Scientist: The target is ATP synthase subunit delta from Alphaproteobacteria: MTKNVENINEICKRYANALILSSEDRNELKIITQNFEHFNKVLRTSNDLSTYIKNPLINSQKKSLVLKKICKSFSYNQFFQGFIYVLTKHGKINLQEKILNEYKRIIDLKDGLTEIIVTTSEPLEKEVEKKLKTKLSDSLKLKIKLTKIIDKEIIGGIKIKIKSIMIDNSIKSKLTEFEI

The starting minibinder is: MSKKEKLKKLVDSALLEMEIMKDIIQYMADNSGEKDYNKPAIKQAFKNFMKLLDKYLSEIKELLDEQ

The two are predicted to dock like this:
């Protein structure tokens, strides 16, 4: 029985997609996005809460009660409250930050925003970065979000990866999106 | 990837996503009280669930019709 990083990533995408599809309204998705980002911040800034949620000895019912009170105290959207309950019931609450990252990528894709990961051996100069972003946006006809990574192990130059976020699971759609 | 493998992946994806949405709807219904069982938010979530079902059934049919 084997788990791999690709399987975990796929699961996170499915949870993120389900949350997005639960709400049809753009305004409600904006609220859910704010709630999810706030929830992640609460976990990052509260060591006691983060330790509690990550503790495998605490059953999901106990975690769910604590999280329900938190959601109510911050008046989170009811879809988001249901989503947190489902994550906890399914034993996926420890994946919440990874799920948030996939959620934001799917939202960016719906808004026409494409994440491009630029890997270099040295930091890019600000003027080079600006020109690169403009050229990529113009050439690809896309709104661009640049994410920069320094990797001293690359063999010279610059590595550019276009992050793929699937909203449509059809094989034809996937092939069309990867043609560059 | 074979047609059978494409179908299995599509069905597995559909089953997980629809289970998550079903459980969200169930939570909202269980926590809304009886006076609110026609709550617009629950009604909208169910409509979205039915749209997703239609989407996946259409994709499955298209894949079955391919050569």
């Amino acid at each position: 029985m084997t788990k791999n990083v690709e399987n975990i990533n796929e699961i996170c995408k499915r949870y993120a997609n389900a949350l997005i599809l639960s709400s049809e309204d753009r305004n409600e998705l904006k609220i859910i996005t704010q709630n999810f980002e706030h929830f992640n911040k609460v976990l990052r800034t509260s060591n006691d809460l983060s330790t509690y949620i990550k503790n495998p000895l605490i059953n999901s019912q106990k975690k769910s009660l604590v999280l329900k009170k938190i959601c109510k105290s911050f008046s989170y959207n009811q879809f988001f409250q249901g989503f947190i309950y489902v994550l906890t019931k399914h034993g996926k609450i420890n994946l919440q930050e990874k799920i948030l990252n996939e959620y934001k990528r799917i939202i960016d894709l719906k808004d026409g925003l494409t994440e491009i990961i630029v890997t270099t051996s040295e930091p890019l100069e600000k003027e080079v970065e600006k020109k690169l972003k403009t050229k990529l946006s113009d050439s690809l006809k896309l709104k661009i979000k640049l994410t920069k990574i320094i990797d001293k192990e690359i063999i010279g130059g610059i590595k550019i990866k276009i992050k793929s976020i699937m909203i449509d699971n059809s094989i034809k759609s996937k092939l069309t999106e990867f043609e560059i | 990837m074979s047609k059978k493998e494409k179908l299995k992946k599509l069905v597995d994806s559909a089953l997980l996503e629809m289970e998550i949405m079903k459980d969200i709807i169930q939570y909202m219904a269980d926590n809304s009280g009886e006076k609110d069982y026609n709550k617009p938010a629950i009604k909208q979530a169910f409509k979205n669930f039915m749209k997703l079902l239609d989407k996946y059934l259409s994709e499955i049919k298209e894949l079955l019709d391919e050569q």

Colleague: All structures and outcomes here come from computational predictions, not measurements.

Scientist: What does K9D/A41T/A45R do? The binder's Lys9, in helix 1, grazes target Lys174, while Ala41 and Ala45, in helix 2, rest on target Phe79.

Colleague: It ranks lower than the start, which remains our reference. Arg45 keeps Phe79 and reaches the target's Glu28 and Ser22 backbone, but Thr41 loses Phe79 and Asp9 sits near target Glu10. The lost packing and like-charge repulsion may outweigh the gains.

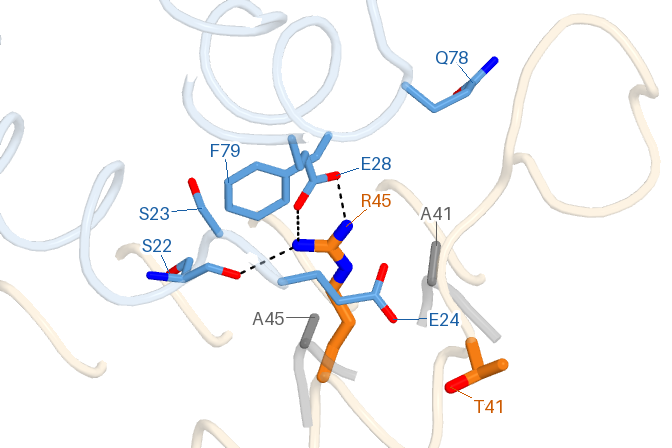
A45R and A41T near target Ser22, Glu28 and Phe79, with old side chains gray, new ones orange and target residues blue. In every panel, a dashed line is a polar contact in that particular model; some don't hold up in repeat predictions, and the text doesn't count them.

Scientist: And K6R/L16D/S58K? Of these, only Leu16 in helix 1 has a steady contact, with target Arg14.

Colleague: That variant underperforms badly in silico. Asp16 forms a salt bridge with Arg14, and the other two still make no lasting contact. A charge may be a poor substitute for leucine's hydrophobic surface, though the contacts don't establish that.

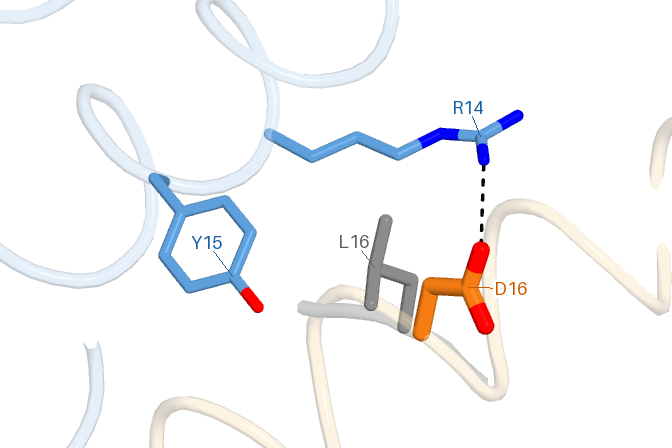
L16D beside target Arg14 and Tyr15.

Scientist: What about I24R/L52M? Ile24 in helix 1 lies against target Phe83, and Leu52 in helix 2 against target Leu21.

Colleague: It is predicted to be strongly deleterious, and the binder can no longer be placed reliably. I suspect the cost of burying arginine in a hydrophobic patch, but Met52 could contribute.

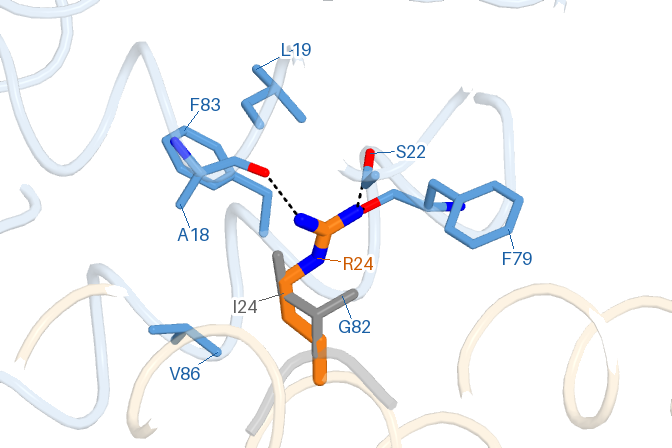
I24R among target Phe79, Phe83 and Val86.

Scientist: Take Y27L/K39I/E59K. Tyr27 in helix 1 covers target Gln81, Gly82 and Tyr85; the other two, in helix 2, are off the interface.

Colleague: This ranks far lower, again without a trustworthy docked structure. Glycine leaves a shallow surface that a flat ring may cover better than leucine does.

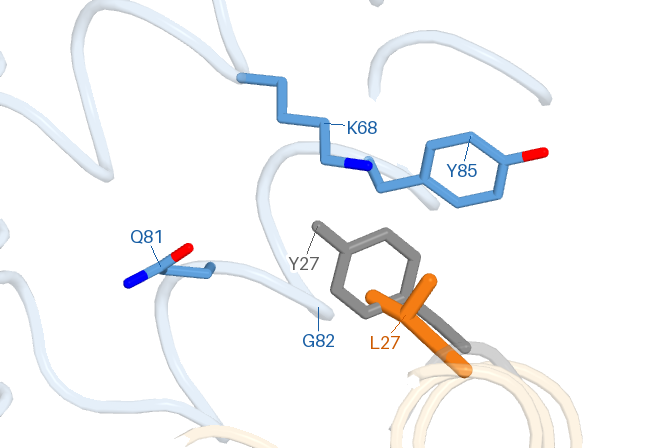
Y27L near target Gln81, Gly82 and Tyr85.

Scientist: How does I20V/Y27Q fare? It replaces the same tyrosine, plus Ile20, which meets target Tyr15 and Ala18 from helix 1.

Colleague: It underperforms by a wide margin. Val20 keeps both partners, whereas Gln27 retains Gly82 and Tyr85 but loses Gln81. The missing ring is the likelier cause.

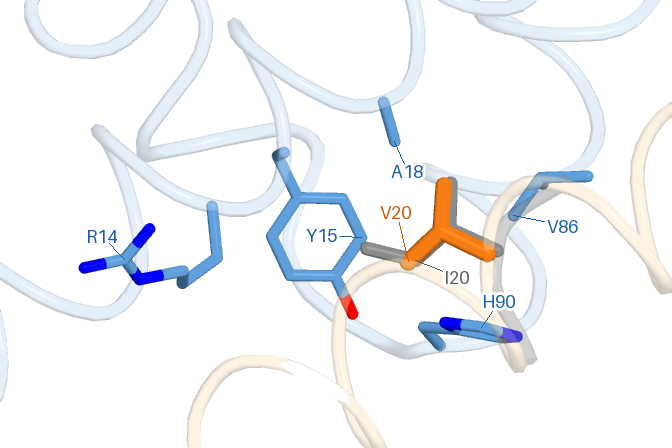
I20V beside target Tyr15 and Ala18.

Scientist: Consider S13K/M21E/N48K. In helix 1, Ser13 touches target Arg14, and Met21 touches target Ala18 and Leu21. In helix 2, Asn48 hydrogen-bonds to the target backbone at Leu21 and Ser22.

Colleague: The prediction is strongly deleterious. Lys48 gains a salt bridge with target Glu28, but both it and Glu21 lose Leu21, and Lys13 puts a positive charge beside Arg14. Any of these could hurt.

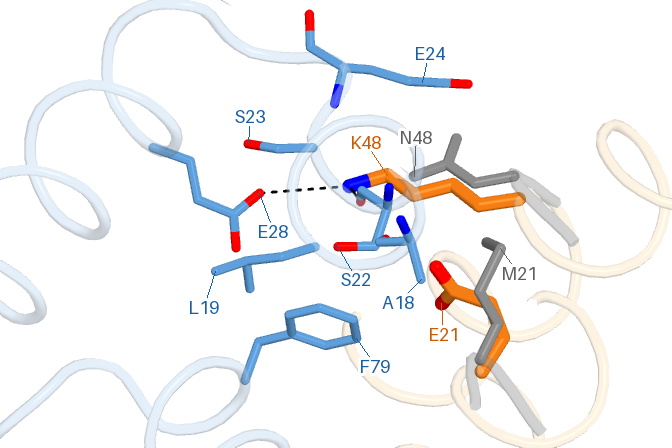
N48K and M21E near target Ala18, Ser22 and Glu28.

Scientist: What of S13T/N38T? Ser13 is against target Arg14, and Asn38 in helix 2 has no regular partner.

Colleague: This ranks higher and becomes the reference. Thr13 still touches Arg14, and Thr38 has no steady partner at this stage. Threonine's extra methyl may improve the fit at 13, but the contacts don't explain the gain.

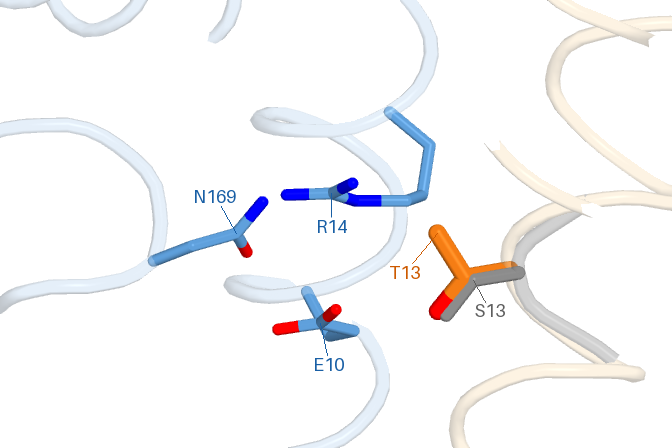
S13T near target Glu10 and Arg14.

Scientist: From there, I20V/I24M? Ile20 touches target Tyr15 and Ala18, and Ile24 now touches target Gly82 and Phe83.

Colleague: It outperforms the reference in silico, so both mutations carry forward. Val20 adds target Phe83 and Val86, while Met24 spans Phe79, Phe83 and Val86. Binder Thr13 gains a hydrogen bond to target Arg14, although binder Glu17 loses its salt bridge there and Ala45 slips off Phe79. A smaller residue beside a flexible one probably seats better in this hydrophobic patch.

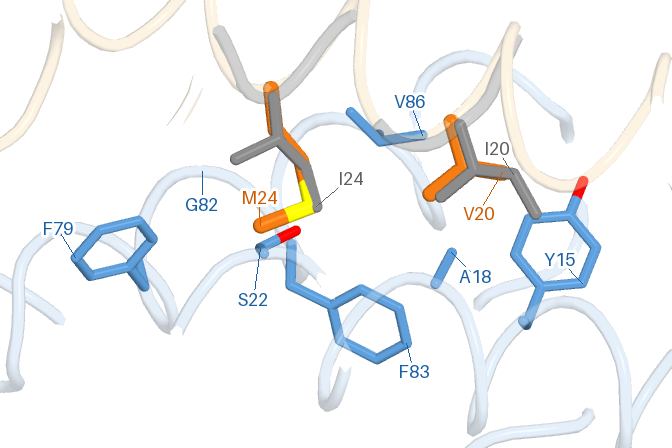
I20V and I24M facing target Tyr15, Phe79, Phe83 and Val86.

Scientist: And E17H/M24N/A41N? Glu17 in helix 1 touches target Arg14 and hydrogen-bonds to target Asn17. Met24 fills that patch, and Ala41 rests on target Phe79.

Colleague: It ranks far lower, with no dependable binding arrangement. Two polar amides replace hydrophobic side chains, which plausibly undermines the core, and losing Glu17 may add to that.

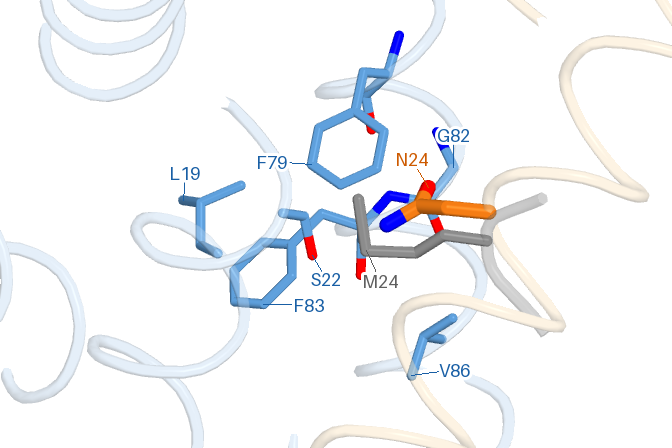
M24N among target Phe79, Phe83 and Val86.

Scientist: How about K35S/Q44K/A45I? Lys35 is in the loop, off the interface. In helix 2, Gln44 only brushes target Ser23, Glu24 and Asp25, and Ala45 brushes target Ser22 and Phe79.

Colleague: It is predicted to be beneficial and becomes the reference. Lys44 forms salt bridges with target Asp25 and Glu28 and lies against Ser23 and Phe79. Ile45 settles onto Ser22 and Phe79, while Ser35 stays uninvolved. Matching charge and fuller packing probably outweigh the contacts that binder Met21 and Tyr27 lose, with Ala18 and Gln81 respectively.

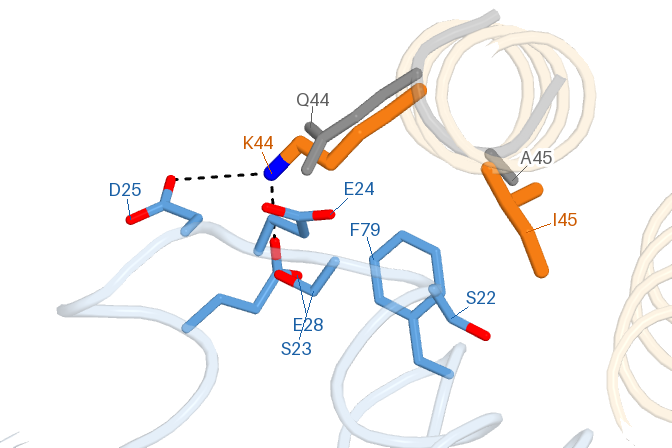
Q44K and A45I near target Ser22, Asp25, Glu28 and Phe79.

Scientist: What does L16T/Y37I do? Leu16 now contacts target Ile11, Arg14 and Tyr15, and Tyr37 in helix 2 leans on target Gln78.

Colleague: It is predicted to be neutral, so the reference stays. Thr16 loses Ile11, and Ile37 only skims Gln78. Both contacts look dispensable.

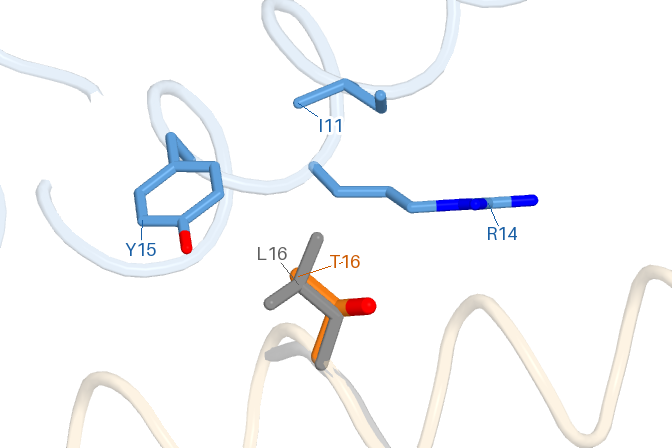
L16T beside target Ile11, Arg14 and Tyr15.

Scientist: And V20F/D23E? Val20 sits among target Tyr15, Ala18, Phe83 and Val86. Asp23 in helix 1 touches Val86, salt-bridges to target Lys89 and hydrogen-bonds to target His90.

Colleague: That underperforms heavily. Glu23 keeps those interactions and Phe20 even adds target Leu87, but binder Met24 loses Val86 and binder Glu19 loses His90. The larger side chains may crowd their neighbors out of position.

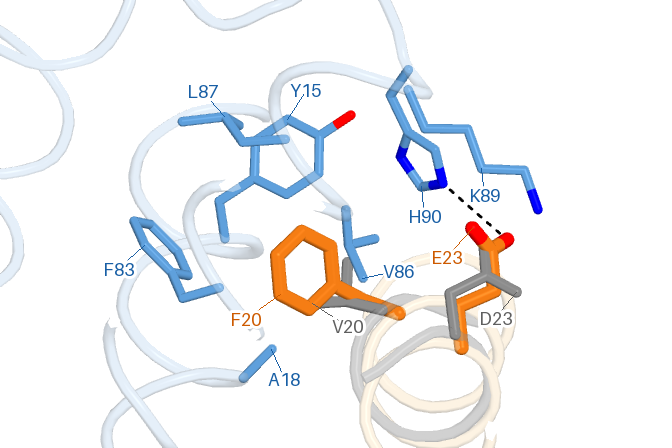
V20F and D23E near target Tyr15, Phe83, Lys89 and His90.

Scientist: What about Y37I/L64I? Tyr37 contacts target Gln78, while Leu64 in helix 2 is off the interface.

Colleague: The ranking hardly moves. Ile37 again only grazes Gln78 and Ile64 stays clear, suggesting that this tyrosine contributes little.

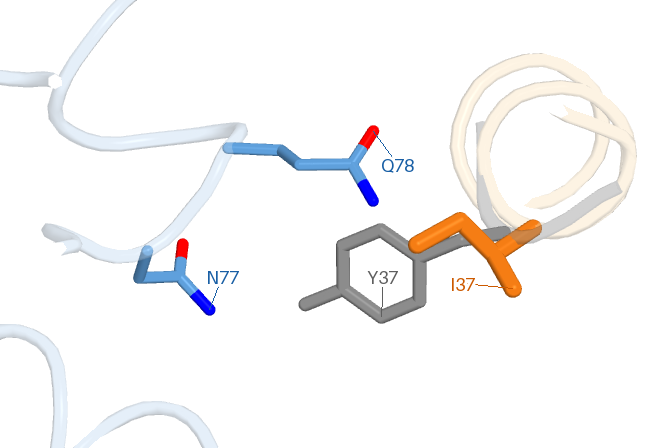
Y37I near target Asn77 and Gln78.

Scientist: Take D12E/Y27F. Asp12 in helix 1 just reaches target Arg14, and Tyr27 covers target Gly82 and Tyr85.

Colleague: It performs about like the reference. Phe27 keeps both partners and adds Gln81, while Glu12 salt-bridges to Arg14 with no evident benefit. Alongside the leucine and glutamine variants, this suggests that position 27 needs the ring rather than the hydroxyl.

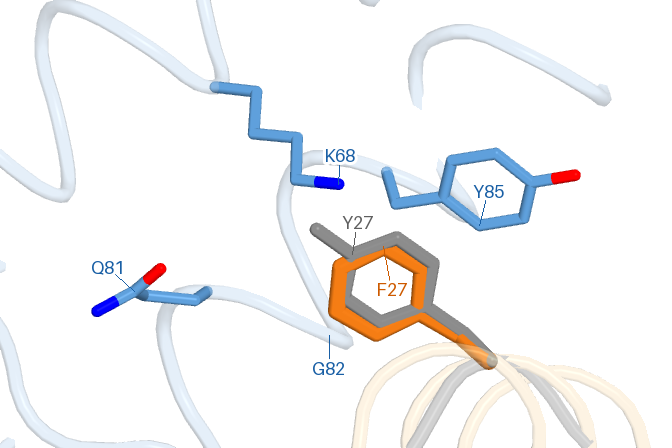
Y27F against target Gln81, Gly82 and Tyr85.

Scientist: How does E17F/A41F/Y56H fare? Glu17 engages target Arg14 and Asn17, Ala41 meets target Phe79, and Tyr56 in helix 2 grazes Asn17.

Colleague: It is predicted to be strongly deleterious. Phe17 touches Asn17 and target Ala18 but gives up Arg14 and the hydrogen bond. Phe41 adds target Gln78, and His56 has no steady contact. Binder Val20 and Met21 also lose target Phe83 and Leu21, so the new rings may disturb the seating.

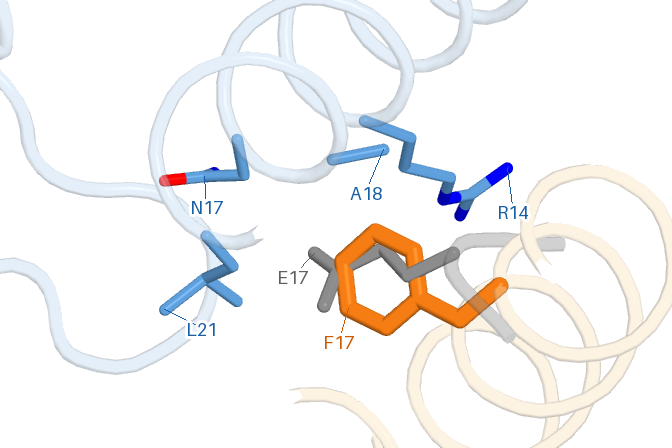
E17F near target Arg14, Asn17 and Ala18.

Scientist: And K9F/L16T? Lys9 now salt-bridges to target Glu10, and Leu16 touches target Ile11, Arg14 and Tyr15.

Colleague: It ranks level with the reference. Phe9 rests against Glu10, and Thr16 again loses only Ile11. The salt bridge seems replaceable, and position 16 appears to accept a smaller uncharged residue.

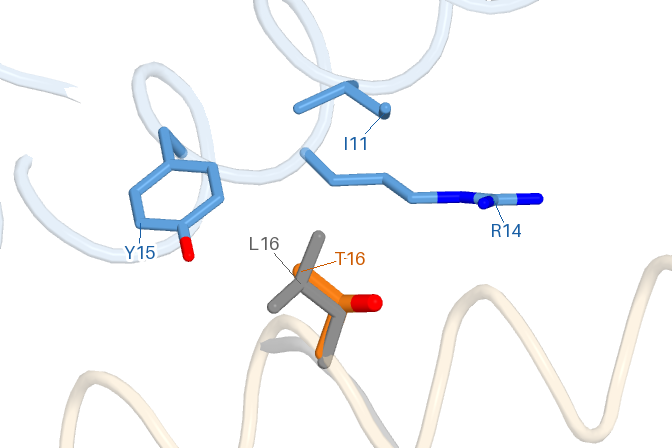
L16T near target Ile11, Arg14 and Tyr15.

Scientist: What of K9Y/D12E? Lys9 pairs with target Glu10, and Asp12 skims target Arg14.

Colleague: The predicted effect is neutral. Tyr9 lies against Glu10 and hydrogen-bonds to it, while Glu12 only brushes Arg14 this time. This edge of the interface seems permissive.

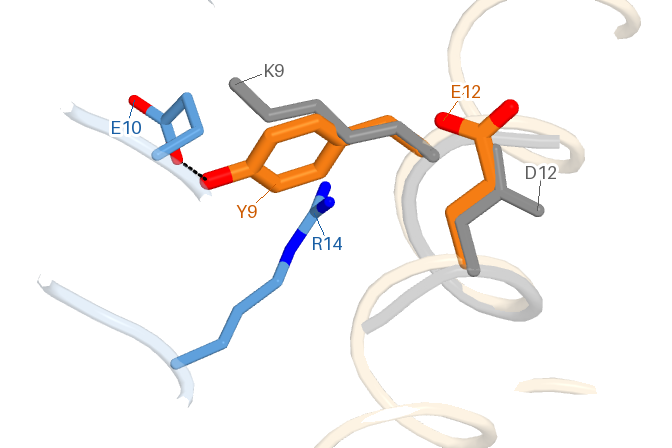
K9Y and D12E beside target Glu10 and Arg14.

Scientist: Which design comes out best overall?

Colleague: The one carrying S13T/I20V/I24M/K35S/N38T/Q44K/A45I, which ranks far higher than the start and has a confidently predicted interface: MSKKEKLKKLVDTALLEMEVMKDMIQYMADNSGESDYTKPAIKKIFKNFMKLLDKYLSEIKELLDEQ

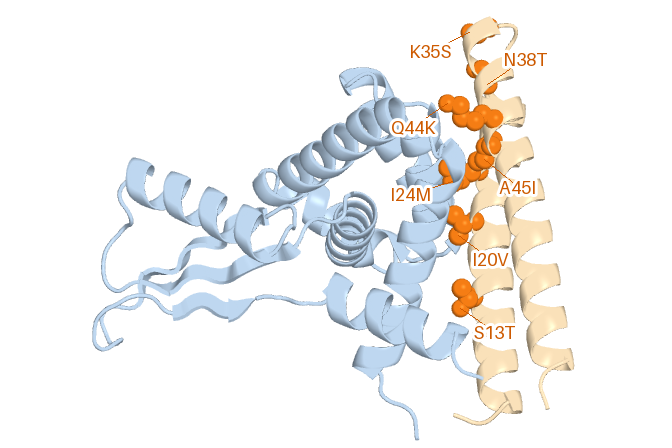
The final complex, with the target pale blue, the binder pale orange and side chains that differ from the start as orange spheres.

Scientist: So what does this target want from a binder?

Colleague: The predictions favor a snug hydrophobic core: binder Val20 and Met24 against the target's Tyr15, Ala18, Phe79, Phe83 and Val86, with Met28, Ala41 and Ile45 also on Phe79. Binder Met21 and Leu52 cover target Leu21, and an aromatic ring at 27 lies over target Gly82 and Tyr85.

Around that core, they favor matched polar partners: binder Thr13 and Glu17 at target Arg14 and Asn17, Asp23 at Lys89 and His90, Lys44 at Asp25 and Glu28, and Asn48 on the target backbone from Leu21 to Ser23. Binder positions 9, 12 and 37 look more tolerant.

They argue against charged or polar residues at binder positions 21 and 24, aspartate at 16, bulk at 20 or 41, losing Glu17 or the ring at 27, and placing like charges by target Glu10 or Arg14. Since every variant combines mutations, these individual preferences remain inferences.